# Nanobody variants against HypC

The target is the hydrogenase maturation factor HypC.

Target sequence: MCLGIPGRIVKIDDADKRLATVDVSGVKRQVNVACIIDDDNPIETCVGEWVLVHVGFAMSRIDEAEAAETLRILHELGEAQAEMEAMRASGLQ

Starting nanobody, numbered sequentially: QVQLVESGGGLVQSGDSLRLSCTASGRFFEDMLLGWYRQAPGKRRELVADILLPPNAKYADSVKGRFTISRDNTKDTVYLQMNSLKPEDTAVYYCNAQPGNSPDDYWGKGTQVTVSS

The predicted pose of the binder on its target:
Amino acid sequence: MCLGIPGRIVKIDDADKRLATVDVSGVKRQVNVACIIDDDNPIETCVGEWVLVHVGFAMSRIDEAEAAETLRILHELGEAQAEMEAMRASGLQ
Amino acid sequence: QVQLVESGGGLVQSGDSLRLSCTASGRFFEDMLLGWYRQAPGKRRELVADILLPPNAKYADSVKGRFTISRDNTKDTVYLQMNSLKPEDTAVYYCNAQPGNSPDDYWGKGTQVTVSS
């Protein structure tokens, strides 16, 4: 089982392909939201929601307190910092 | 390219079980959302179930408790175990694979499931 990284959905990019932009600690990434939408929770309900992101998918919705706790745990494990350094290093080139 | 081939459909009686299989050609299953959709005549295609990683499996309300989706990444295969089938489950069932890093997804050609009363 892999850890998800918390992020907040800021906009819908393509409703038909179920793609949205997620802000992951200041880094914006396009993410597939298919796992968190259905007939009762259409894609428009995603904007502003906190989600766990893994391998390009929003895997679940979480509340703000859960997002903060997850980020704290990830900082303890050093995983979020390593991901951000890798993302920034590729962007600086 | 990923090509998806479904199997396991057929004609069964109400209350019976079927197991659908979908096998991928290619090596992209591990980072994909895999799913089953169905389309009855005159109706829109609907999601039946999808799975990325356990326990991340989602089901349509109409099939919860009766259908189970699973995946075997060593065989590049996704399964749909359908129990307690009803005539309302009659449809063409399609396999779908959605990579997280691409806007394009892949569809199988479908397999017919017919449930008689």

All structures and binding effects here are computed predictions, not measurements.

## Variant 1

Problem: How does L52->I in the binder's CDR2 affect binding?

Solution: It is predicted to impair binding. L52 rests against target F57 and M59, but with isoleucine no reliable pose emerges. Branching next to the backbone may suit this hydrophobic patch poorly.

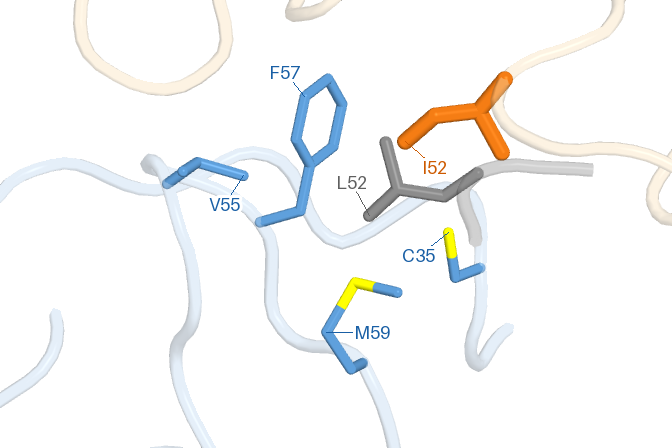
L52->I near target F57 and M59, with the old side chain gray, the new one orange and target residues blue. Each close-up shows one of several predicted models, with close polar atoms joined by dashes; the text goes by what most predictions agree on, which may be fewer bonds.

## Variant 2

Problem: What follows from G100->R + P103->T + D104->S in CDR3?

Solution: A predicted loss, with uncertain docking. In the parent sequence, G100 grazes target V55, G56 and F57, while P103's backbone and D104's carboxylate engage target K17. Crowding or lost charge pairing could be responsible.

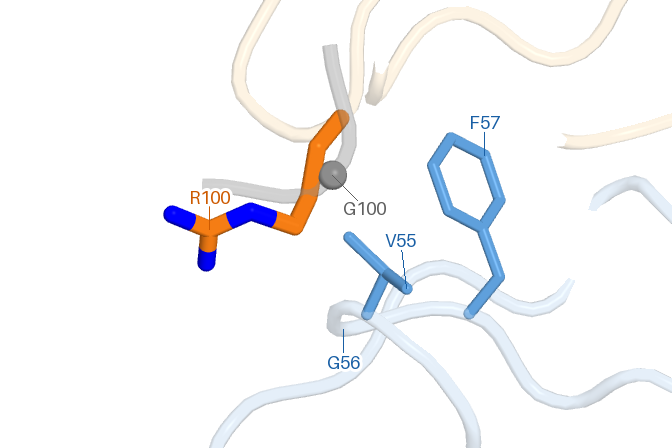
G100->R near target V55, G56 and F57.

## Variant 3

Problem: How does M32->L + L33->Y + G100->Y fare?

Solution: Predicted binding weakens, and no pose is dependable. In CDR1, L33 lies against target F57, which binder M32 and G100 only brush. The tyrosines may be too bulky here, though neither is tested alone.

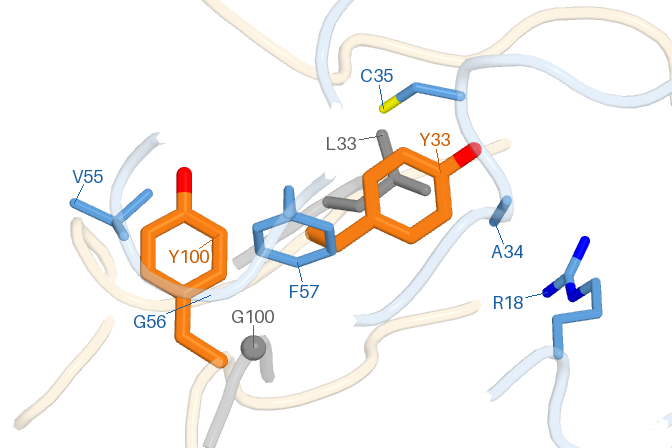
G100->Y + L33->Y overlaid on the parent pose, near target C35, V55 and F57.

## Variant 4

Problem: What does P55->E in CDR2 do?

Solution: Predicted binding is about unchanged, and the parent sequence stays. Neither residue makes lasting target contact, although binder L53 now settles against target M59.

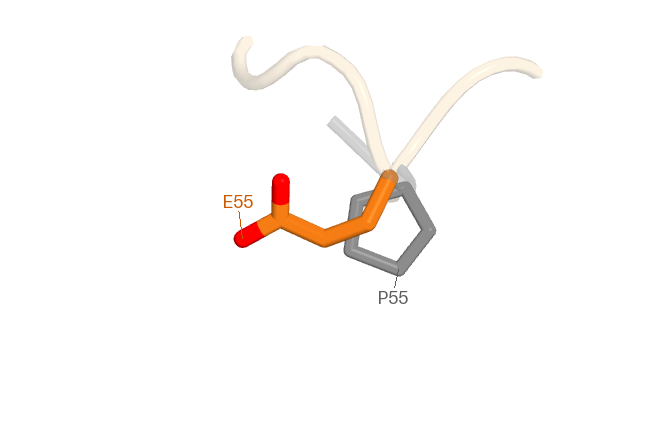
P55->E, with the old binder overlaid on the new pose and no target residue close enough to draw.

## Variant 5

Problem: What is the effect of L52->F + D104->G?

Solution: Little predicted change, so neither mutation is kept. F52 extends the packing from target F57 and M59 to C35 and V55. However, target K17 loses its salt bridge to binder D104 and its hydrogen bond to binder P103. The effects may cancel.

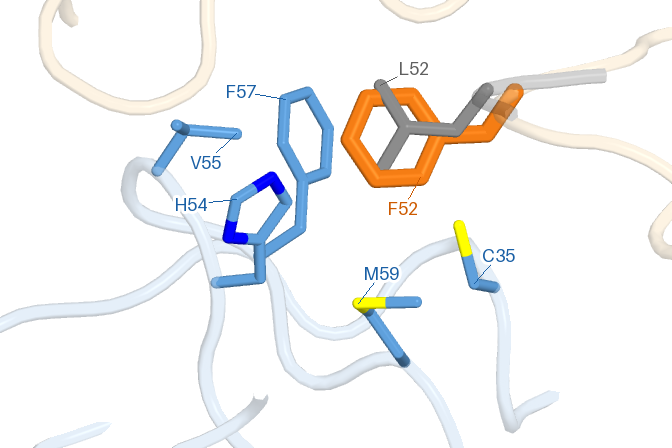
L52->F near target C35, V55, F57 and M59.

## Variant 6

Problem: How does CDR1 respond to D31->R + L33->Y?

Solution: With a predicted loss. Originally D31 skims target F57 and L33 sits against it, but the variant has no trustworthy pose. Tyrosine at 33 is again a suspect, as is the charge reversal at 31.

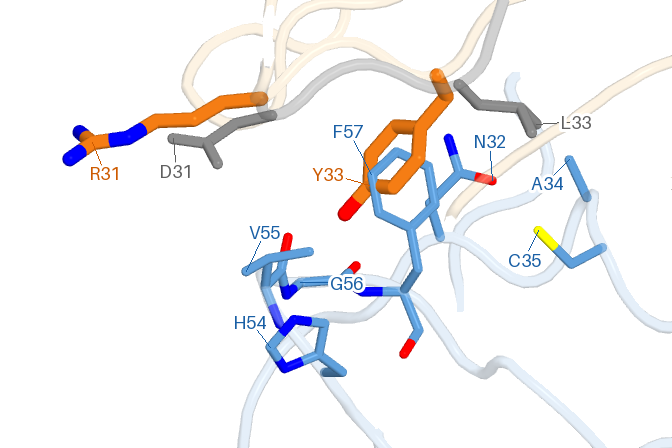
L33->Y + D31->R overlaid on the parent pose, near target A34, C35 and F57.

## Variant 7

Problem: What comes of D31->G + P99->V + D104->Y?

Solution: The combination is predicted to impair binding, leaving the docking unresolved. Binder D31 and P99 have only glancing contacts, while D104 pairs with target K17. Losing that charge may contribute, though variant 5 tolerates it alongside F52.

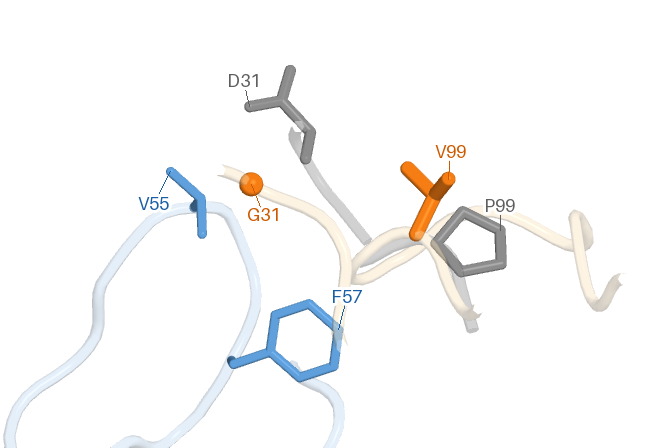
D31->G + P99->V near target V55 and F57.

## Variant 8

Problem: What does L33->E do on its own?

Solution: It brings a predicted loss, and no convincing pose. A carboxylate replaces the leucine lying against target F57. Together with the tyrosine variants, this suggests that the site prefers a medium-sized nonpolar side chain.

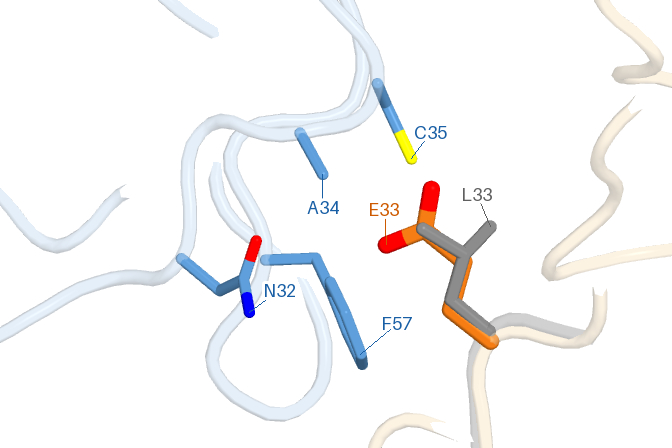
L33->E overlaid on the parent pose, near target A34, C35 and F57.

## Variant 9

Problem: How does P99->T + N101->F + P103->S in CDR3 fare?

Solution: A large predicted gain makes this the parent sequence. T99's backbone hydrogen-bonds to target N32, which P99 only grazes. F101 covers target V55 and G56, where N101 has no lasting contact. S103 nestles against target K17, L19 and N32, hydrogen-bonding to N32 and the K17 backbone.

Binder S102's backbone also bonds to target K17, and target R18 trades its hydrogen bond with binder Y37 for a salt bridge with binder D105. Removing the prolines may let the loop fit more closely, but no mutation can be credited individually.

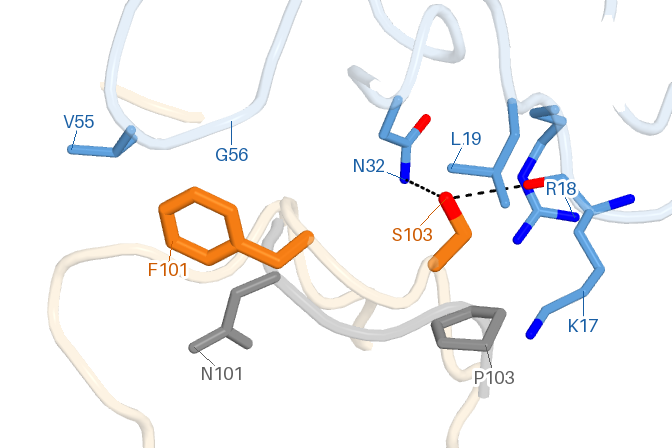
P103->S + N101->F near target K17, L19, N32, V55 and G56.

## Variant 10

Problem: What happens with K58->Y in CDR2?

Solution: Predicted binding falls sharply. K58 lies along target C35 and hydrogen-bonds to the target I37 backbone, whereas tyrosine leans on target D38 instead. Lysine's flexible, amine-tipped chain probably reaches backbone carbonyls more easily.

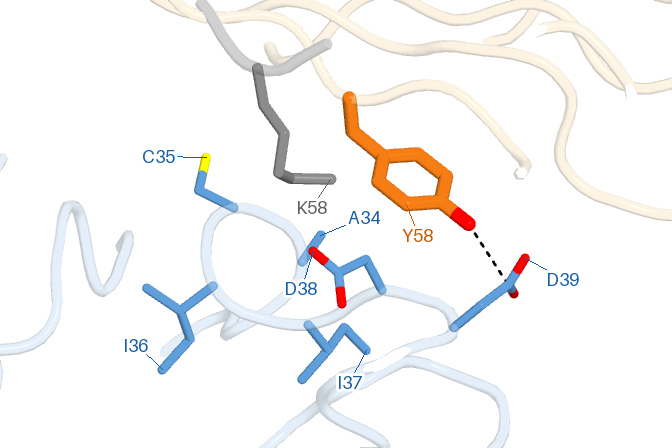
K58->Y near target C35, I37 and D38.

## Variant 11

Problem: How does D50->Q in CDR2 affect binding?

Solution: It is predicted to improve binding and joins the parent sequence. Both residues merely brush target A34, and binder K58 stops packing against target C35, so the contacts do not explain the gain.

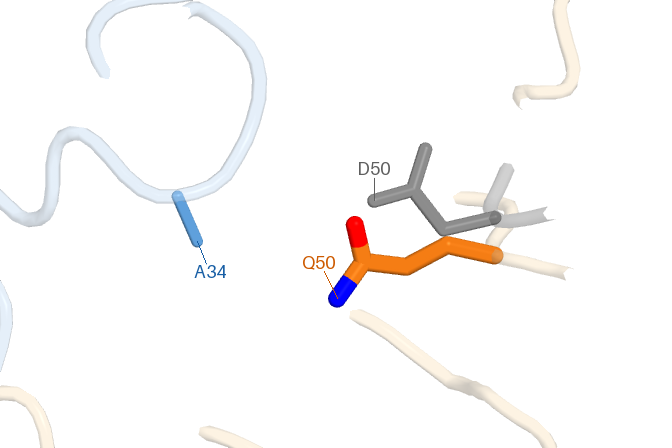
D50->Q near target A34.

## Variant 12

Problem: What results from M32->L + S102->T?

Solution: A predicted gain, and both mutations are carried forward. Binder position 32 has no lasting target contact either way, and T102 retains the backbone hydrogen bond to target K17. These unchanged contacts leave the cause unclear.

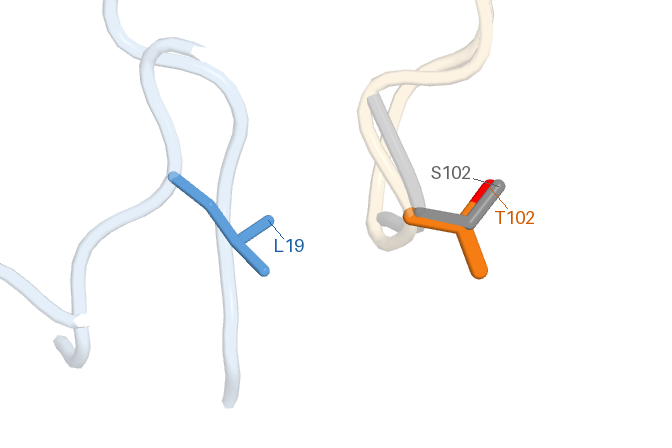
S102->T near target L19.

## Variant 13

Problem: What does Q98->E in CDR3 do?

Solution: It is predicted to impair binding severely. Q98 hydrogen-bonds to target R18 and N32. Glutamate keeps the N32 bond and forms a salt bridge with R18, but binder D105 loses its own, suggesting that the acids compete. Binder L53 also stops packing on target C2, and binder S103 swaps packing on target N32 for a hydrogen bond.

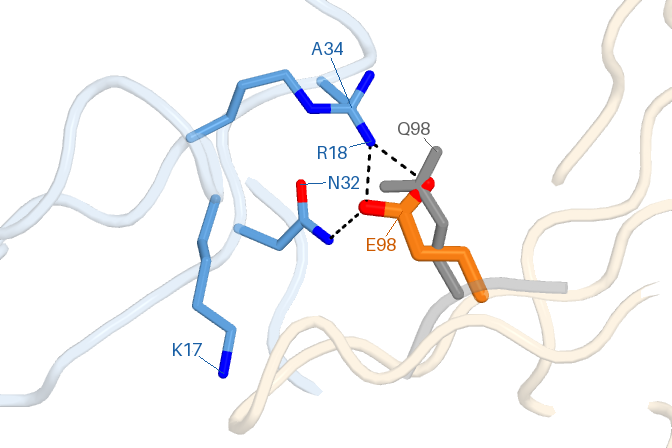
Q98->E near target R18 and N32.

## Variant 14

Problem: How does G100->S + S103->N + D105->E fare?

Solution: A large predicted loss, without a credible pose. In the parent sequence, G100 skims target N32 and V55 to F57, S103 fits against target K17, L19 and N32, and D105 pairs with target R18. Each replacement is larger, so crowding is plausible.

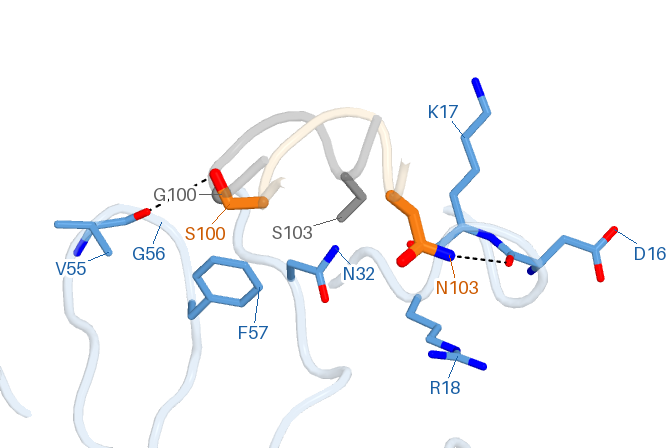
S103->N + G100->S near target K17, N32 and G56.

## Variant 15

Problem: What follows from K58->R + G100->S + S103->R?

Solution: Predicted binding drops steeply, and docking is uncertain. The mutations replace the lysine bonded to the backbone of target A34 and I37, and again enlarge binder positions 100 and 103. Arginine preserves the charge at 58, but its own effect is not isolated.

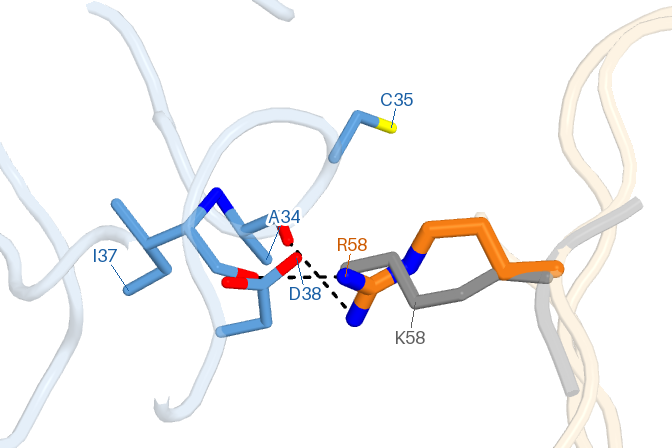
K58->R near target A34, C35 and I37.

## Variant 16

Problem: What is the effect of K58->F + F101->N?

Solution: A large predicted loss. F58 cannot make lysine's hydrogen bonds to target A34 and I37, and loses steady contact. N101 keeps a backbone hydrogen bond with target G56 but lacks the ring's packing on V55 and G56. Either change may outweigh binder S103's new bond to the target R18 backbone.

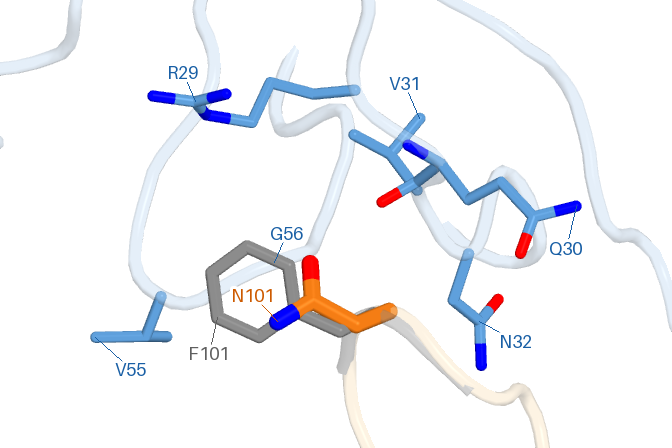
F101->N near target V55 and G56.

## Variant 17

Problem: How does L53->I + P55->E + A57->I in CDR2 fare?

Solution: It is predicted to improve binding, and all three mutations are kept. L53's packing on target C2 gives way to I53's light contact with target C2, H54 and M59. Binder positions 55 and 57 still lack lasting contacts, but binder N56 gains a hydrogen bond to the target M59 backbone. A subtle loop adjustment may be responsible, though P55->E alone changes little in variant 4.

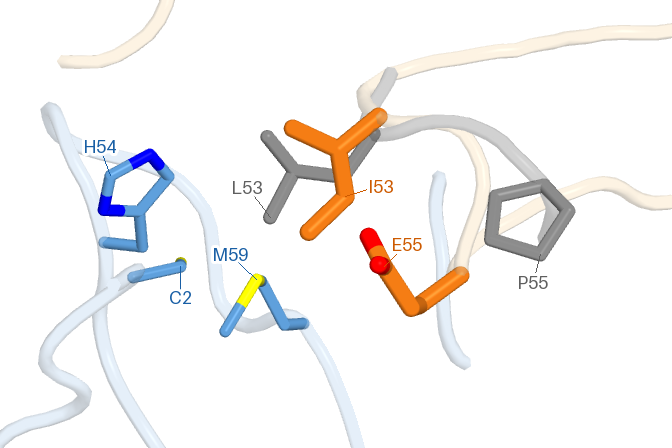
L53->I + P55->E near target C2, H54 and M59.

## What the predictions favor

The best design combines the mutations of variants 9, 11, 12 and 17, with a confidently modelled interface and a large predicted gain over the start.

Final sequence: QVQLVESGGGLVQSGDSLRLSCTASGRFFEDLLLGWYRQAPGKRRELVAQILIPENIKYADSVKGRFTISRDNTKDTVYLQMNSLKPEDTAVYYCNAQTGFTSDDYWGKGTQVTVSS

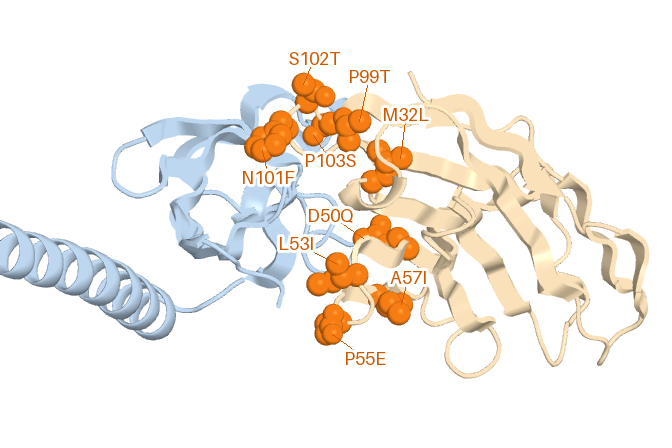
The final complex, with the target pale blue, the binder pale orange and side chains that differ from the start as orange spheres.

Against target C35, F57 and M59, the predictions favor nonpolar packing from binder L33 and L52. Nearby, binder K58 hydrogen-bonds to the backbone of target A34, C35 and I37, and binder N56 to that of target M59.

In CDR3, they favor neutral Q98 between target R18 and N32, with the backbones of T99 and G100 also engaging N32. Aromatic F101 covers target V55 and G56, T102 and the small, polar S103 hold target K17, and acidic D104 and D105 pair with target K17 and R18 respectively.

The predictions argue against glutamate at binder positions 33 and 98, isoleucine at 52 and aromatic residues at 58. Tyrosine at 33 and residues larger than glycine at 100 or serine at 103 also look unfavorable, although that evidence comes only from combined mutations.